Side-chain preferences of a minibinder against limonene-1,2-epoxide hydrolase

Target, limonene-1,2-epoxide hydrolase: MSHRATLEALFDDWWAGRLEAIADRFAADAVWHFSAATKPPAIGREAIMAFLTAYAAGAVATRLRLLRAAEDGDTLFIEAVEDFDTAAGRSVLVPYAGVLTFRDGLITDWRDYFDRALVDGQITGTAALPDYAQDLLEPPGR

Starting minibinder, 82 residues: EELEISEEELEDFRHALRQARNQLKAALKNPDPEAQEAAREIYEAKLPAIARRLLRRAARRQGREPPDSPEEFREFVDRLLQ

The two are predicted to dock like this:
């Protein structure tokens, strides 16, 4: 199975709410920078499961969409979108780029890069995804 | 005055419920009773939010103001699940 196909299956698990299935796709020693440079990473499956549980507590109808990917050996480079509602009913849209490393079909490292301040502003209702950024929710035109 | 709910909106609502129920199911595998109680409380708190999501989407589609009461949202969810 390609690295892209493995990640798409993970996104399907996320859409279905299968949190343990998501965590099982990581290596036991995996490092997940789920908010690169702005929050400490989740290290190991126990911490990853704790992160997924905490994330699920604050998010309604989460959907992850893979827009593009490129593989270089065991590295997968992606563009993706995260979409969810807060409990207060605010829509949150997160275009992001990511870099994943695989070993033996499992994720060993995952780095998600996005604007954390924009995410936090959408959660609190003090910001929205600007009009000029709406095209980030789809692959580039072709 | 009642909002009309489309089949697409109802399917999204059902999926949001399924996602929340599966998240609860996963969280309940933690054997700590306090963690299990917290997981159930989180699930219960999501029900009005899922109802709000449905009503806001339907209202937006129809050019109407959505309801904003958590109690109305919970009662709506209860009716839809009957």
């Amino acid at each position: 199975m390609s690295h892209r196909a493995t990640l798409e299956a993970l996104f399907d698990d996320w859409w279905a709410g299968r949190l343990e299935a998501i965590a099982d796709r990581f290596a036991a020693d995996a490092v997940w920078h789920f908010s690169a440079a702005t929050k400490p990473p989740a290290i190991g499956r126990e911490a990853i499961m704790a992160f997924l549980t905490a994330y699920a507590a604050g998010a309604v109808a989460t959907r992850l969409r893979l827009l593009r990917a490129a593989e270089d050996g065991d590295t997968l480079f992606i563009e993706a979108v995260e979409d969810f509602d807060t409990a207060a009913g605010r829509s949150v849209l997160v275009p992001y780029a990511g870099v994943l490393t695989f070993r033996d079909g499992l994720i060993t490292d995952w780095r998600d890069y996005f604007d954390r301040a924009l995410v936090d502003g959408q959660i609190t209702g003090t910001a929205a995804l600007p009009d000029y950024a709406q095209d980030l929710l789809e692959p580039p035109g072709r | 005055e009642e909002l009309e709910i489309s089949e697409e909106e109802l399917e999204d609502f059902r999926h949001a419920l399924r996602q929340a129920r599966n998240q609860l199911k996963a969280a309940l595998k933690n054997p700590d009773p306090e963690a299990q109680e917290a997981a159930r409380e989180i699930y219960e708190a999501k029900l009005p939010a899922i109802a709000r999501r449905l009503l806001r989407r339907a209202a937006r589609r129809q050019g109407r103001e959505p309801p904003d009461s958590p109690e109305e949202f919970r009662e709506f969810v209860d009716r839809l699940l009957q």

The site combines exposed backbone, hydrophobic side chains and acidic groups. On binder helix 1, His15 meets target Trp15, Gln19 and Asn22 hydrogen-bond to target backbone, and Lys29 pairs with target Glu20. On helix 2, Ile42 rests on target Ala57, Lys46 reaches more backbone, and Arg53 pairs with target Asp85.

All structures and changes in binding here come from computation, not measurement. Each candidate is made from the parent, the best design so far. Residues belong to the binder unless marked as the target's.

1. Ala26, which rests against target Leu19, is mutated to His. Scored against the parent, the candidate is predicted to bind about equally, and the parent stays. The histidine hydrogen-bonds to target Glu20 and touches target Met49, but Lys29 stops packing against that glutamate, so gain and loss may cancel.

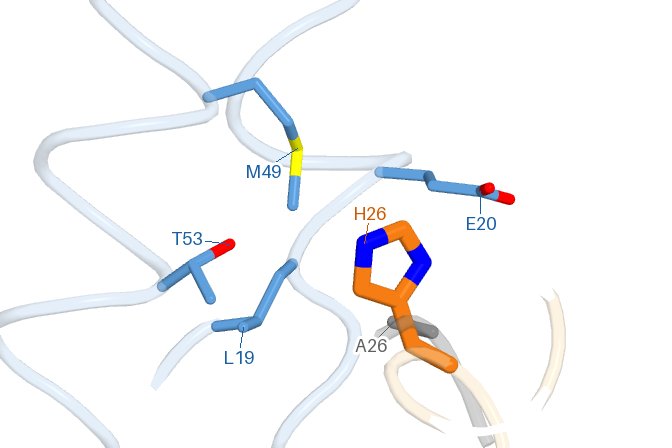
Ala26 to His near target Leu19, Glu20, Met49 and Thr53, with the old side chain gray, the new one orange and target residues blue. The close-ups each come from a single predicted structure, whose polar contacts are dashed; the text follows the consensus of the predictions, so the two can differ.

2. Gln23 lies against target Gly17, Leu19 and Ala56. When Gln23 to Ile is introduced, predicted binding is essentially unchanged, and the mutation is not kept. Isoleucine retains the latter two contacts, while Ala26 eases off target Leu19. The amide appears dispensable here.

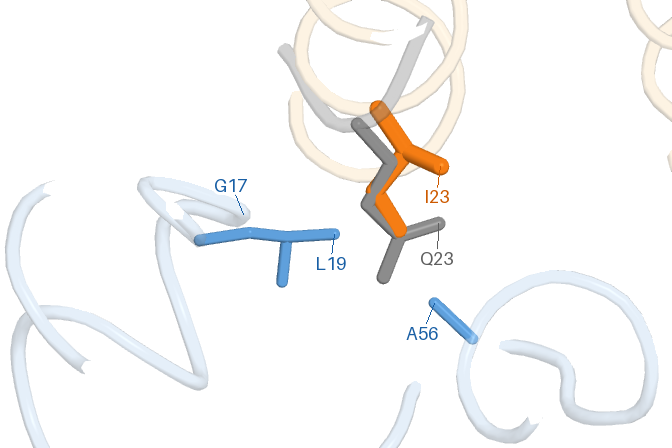
Gln23 to Ile beside target Gly17, Leu19 and Ala56.

3. His15 to Gln replaces a ring that lies against target Trp15 and hydrogen-bonds to its side chain and backbone. Predicted binding versus the parent: stronger, making this the new parent. Glutamine keeps the packing without either hydrogen bond. Asp12 now meets target Trp15 and Ile50 meets target Val60, while Arg53 trades its salt bridge with target Asp85 for packing and Ala26 loosens from target Leu19. The benefit may come from this wider resettling.

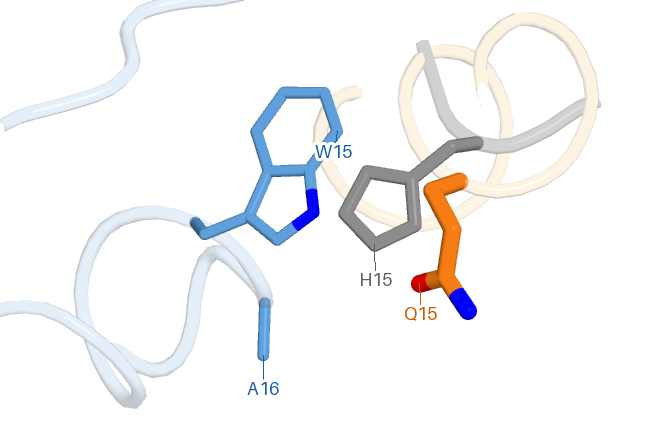
His15 to Gln with target Trp15 and Ala16.

4. This candidate combines Ala26 to Gln, Lys29 to Glu and Lys46 to Ile. Ala26 grazes target Leu19, Lys29 pairs with target Glu20, and Lys46 touches target Val60 and hydrogen-bonds to the backbone of target Ala56 and Ala59. Compared with the parent, its modelled binding is far worse, and it is dropped. No reliable complex emerges. Charge repulsion at position 29 and lost hydrogen bonds at 46 are plausible causes, though neither is isolated.

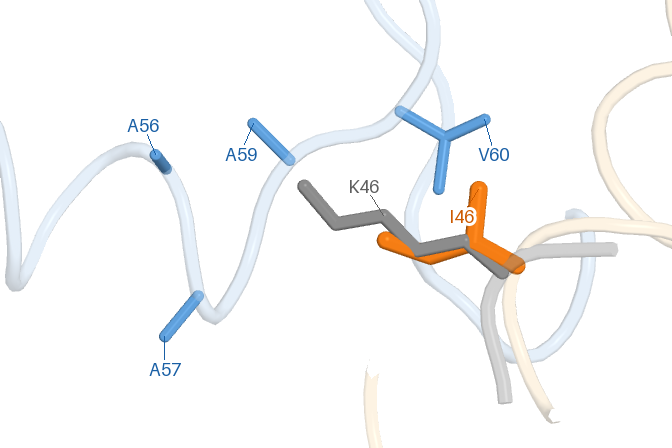
Lys46 to Ile with target Ala56, Ala57, Ala59 and Val60.

5. Arg18 to Asn, Ala26 to His and Ile50 to Thr come together. Arg18 skims target Ala16, Ala26 grazes target Leu19, and Ile50 sits against target Val60. With these mutations, predicted binding improves, and all three pass into the new parent. His26 nestles among target Leu19, Glu20 and Met49, hydrogen-bonding to the glutamate, while Asn18 and Thr50 make only marginal contact. Gln23 loses target Leu19, and Arg56 loses a backbone hydrogen bond to target Gly89. The histidine is a tempting explanation, but it was neutral alone in candidate 1, so the credit belongs to the set.

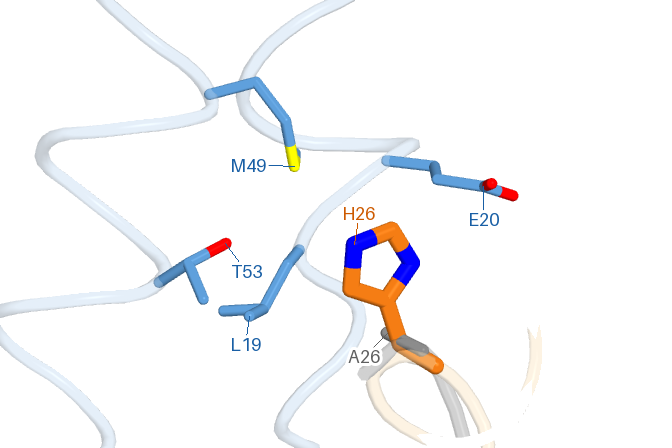
Ala26 to His among target Leu19, Glu20, Met49 and Thr53.

6. Gln15 to His and Thr50 to Ile restore starting residues, alongside Pro66 to Phe. Gln15 leans on target Trp15, Thr50 brushes target Val60, and Pro66, in a loop, has no lasting contact. Predicted binding versus the parent: weaker, so the parent stands. His15 regains a hydrogen bond to target Trp15, Ile50 packs against target Val60, and Phe66 stays free. Gln23 and Arg52 gain contacts, but Asp12 leaves the tryptophan. This agrees with the preference for glutamine in candidate 3, although the other mutations may contribute.

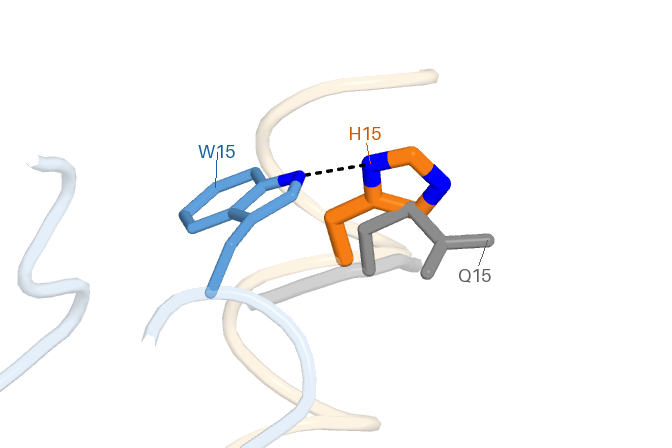
Gln15 to His beside target Trp15.

7. The mutations are Leu10 to Lys, Gln23 to Ile and Ala27 to Leu, all on helix 1. Of the old residues, only Gln23 makes steady contact, with target Ala56. Set against the parent, the candidate has equivalent computed binding and is not adopted. Ile23 keeps that contact, Leu27 just reaches target Thr53, and Lys10 adds none. His26 moves its hydrogen bond from target Glu20 to target Thr53, apparently an even exchange.

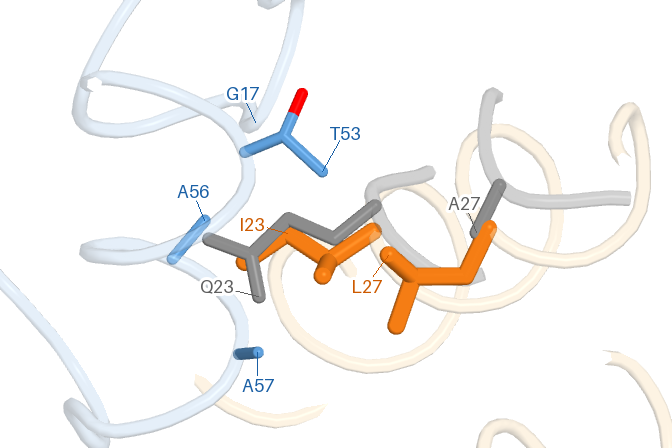
Gln23 to Ile and Ala27 to Leu with target Gly17, Thr53, Ala56 and Ala57.

8. Glu71 sits on helix 3, outside the interface. When Glu71 to Ala is introduced, binding is expected to stay much the same, and the parent is retained. Alanine makes no steady contact either, which probably explains the indifference.

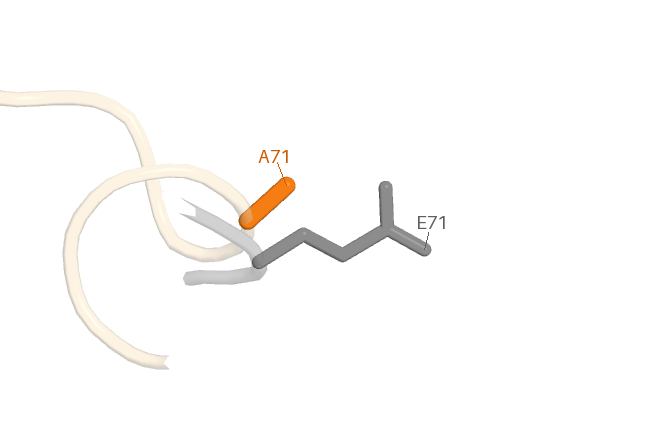
Glu71 to Ala, with no target residue close enough to draw.

9. Glu72 to Lys reverses the charge of the next residue, also clear of the target. Predicted binding versus the parent: equivalent, so Glu72 stays. The lysine finds no partner on the target, suggesting that charge matters little here.

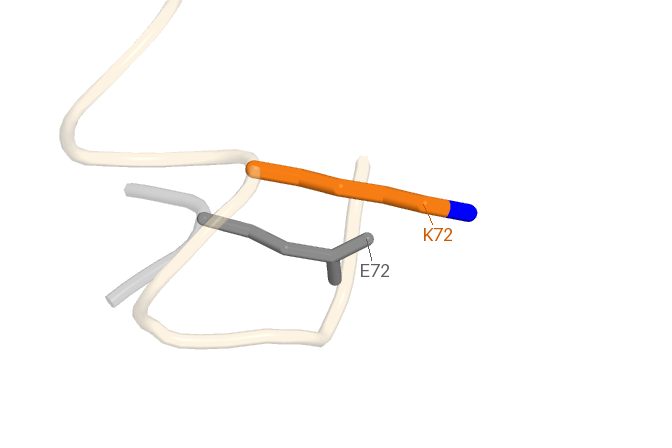
Glu72 to Lys, with no target residue within drawing range.

10. Gln19 is mutated to Met. The glutamine hydrogen-bonds to the backbone of target Trp14, Trp15, Ala61 and Thr62, and also lies against target Ala16. Scored against the parent, the candidate is predicted to bind worse and is set aside. Methionine fits against target Trp15, Ala61 and Thr62 but makes none of those bonds. Packing apparently cannot replace an amide that, as both donor and acceptor, links two stretches of target backbone.

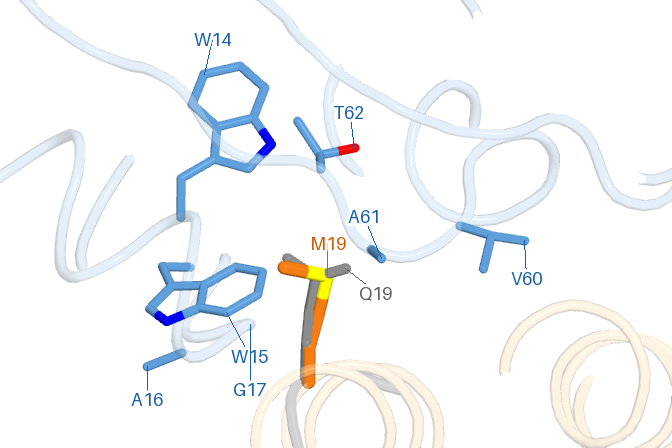
Gln19 to Met amid target Trp14, Trp15, Ala16, Ala61 and Thr62.

11. Lys29 to Arg, Ala49 to Met and Arg57 to Lys are combined. Lys29 forms a salt bridge with target Glu20, Ala49 sits against target Val60, and Arg57 grazes target Asp83. When these enter the parent, predicted binding is greatly weakened, and none is kept. The binder cannot be placed with confidence. Since the other two mutations preserve charge, crowding by methionine is a reasonable suspicion, but it is not tested alone.

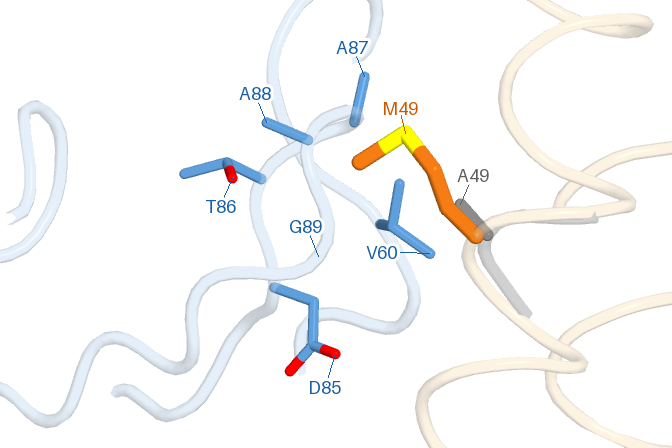
Ala49 to Met, overlaid on the parent's pose, with target Val60, Asp85, Ala87 and Gly89.

12. Ala16 to Leu enlarges a helix 1 residue that touches target Ala61. Modelled binding versus the parent: weaker, so alanine stays. Leucine also reaches target Trp15, Gln15 gains a hydrogen bond there, and Arg53 gains salt bridges with target Asp83 and Asp85. However, Gln19 loses its hydrogen bond and packing with target Ala61, and Asp12 leaves target Trp15. The added bulk seems to disturb contacts worth more than those it brings.

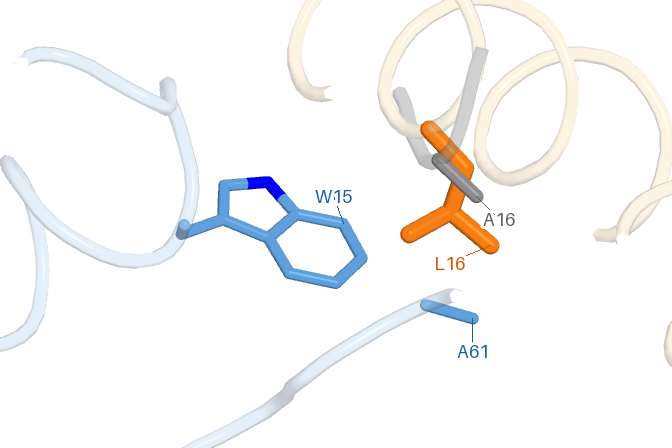
Ala16 to Leu with target Trp15 and Ala61.

13. Ser6, a loop residue without lasting target contact, is mutated to Asn. Compared with the parent, its predicted binding is equivalent, and the parent remains. Asparagine likewise stays off the target, the likely reason that little changes.

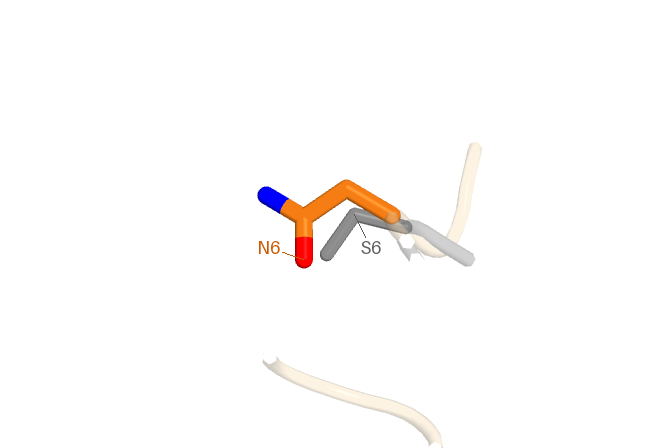
Ser6 to Asn, with no target residue near enough to show.

14. Arg57, on helix 2, only brushes target Asp83. When Arg57 to Asn is introduced, computed binding is essentially unchanged, and the mutation is not carried forward. Asparagine gives up that marginal contact, which presumably contributes little.

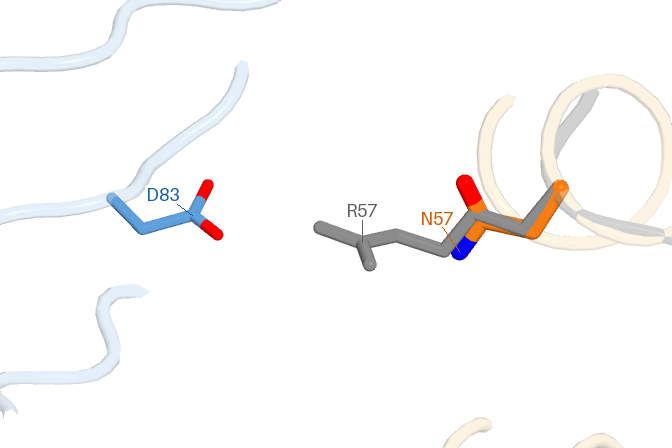
Arg57 to Asn with target Asp83.

15. This candidate carries Asp12 to Met, Arg53 to Phe and Arg56 to His. Asp12 rests on target Trp15, Arg53 lies against target Ala61 and Asp85, and Arg56 forms a salt bridge with target Asp85. Predicted binding versus the parent: far weaker, and the candidate is discarded. There is no dependable pose to inspect. Removing both positive charges beside the target's aspartate may be responsible, though position 12 could also matter.

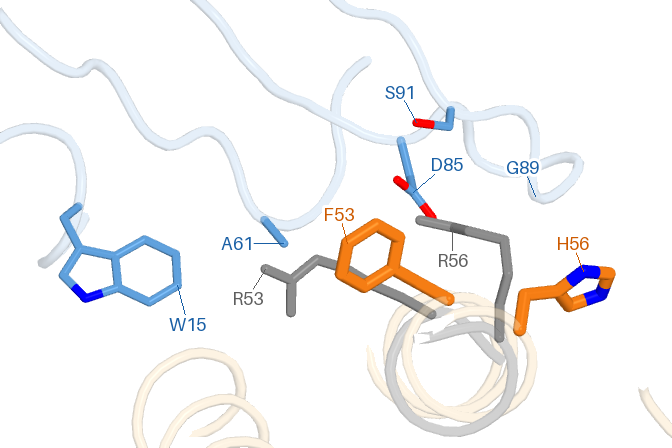
Arg53 to Phe and Arg56 to His, overlaid on the parent's pose, with target Trp15, Ala61, Asp85, Gly89 and Ser91.

16. Arg56, the salt-bridge partner of target Asp85, is mutated alone to Phe. Scored against the parent, the candidate is predicted to bind worse, and arginine stays. Phenylalanine finds no steady contact, so the lost charge pair is the likely cost.

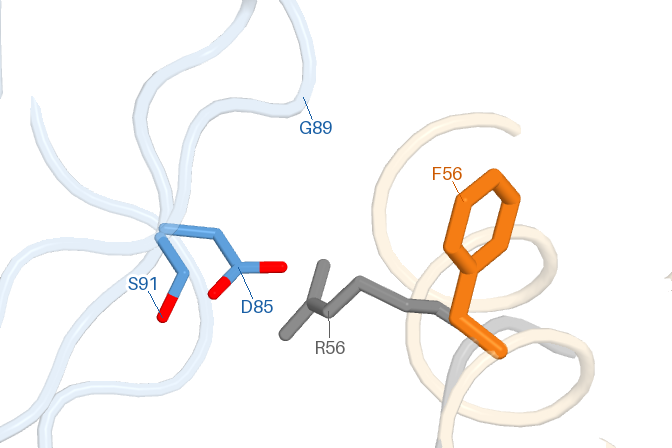
Arg56 to Phe with target Asp85, Gly89 and Ser91.

The best design is candidate 5, carrying His15 to Gln, Arg18 to Asn, Ala26 to His and Ile50 to Thr. It is predicted to bind better than the start, with a confidently modelled interface.

Final sequence: EELEISEEELEDFRQALNQARNQLKHALKNPDPEAQEAAREIYEAKLPATARRLLRRAARRQGREPPDSPEEFREFVDRLLQ

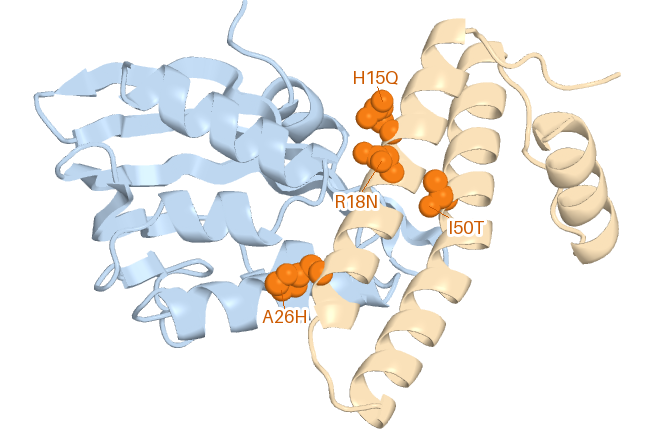
The final complex, with the target pale blue, the binder pale orange and side chains that differ from the start as orange spheres.

On helix 1, the predictions favor amides facing the target's backbone, at Gln19 and, though never varied, Asn22. They prefer glutamine to histidine at 15, against target Trp15, and alanine to leucine at 16, against target Ala61. His26 and Lys29 engage target Glu20, although the histidine features in a gain only alongside Asn18 and Thr50.

On helix 2, they favor a positive side chain at 56 for target Asp85. Lys46 for backbone hydrogen bonds, a small residue at 49 and Arg53 also look worth keeping, but the evidence for these, as for Lys29, comes from combined mutations. Positions 6, 23, 57, 71 and 72 tolerate the substitutions tried without benefit. Above all, the predictions argue against adding bulk where alanine sits close to the target, and against trading backbone hydrogen bonds at 19 or the salt bridge at 56 for a hydrophobic side chain.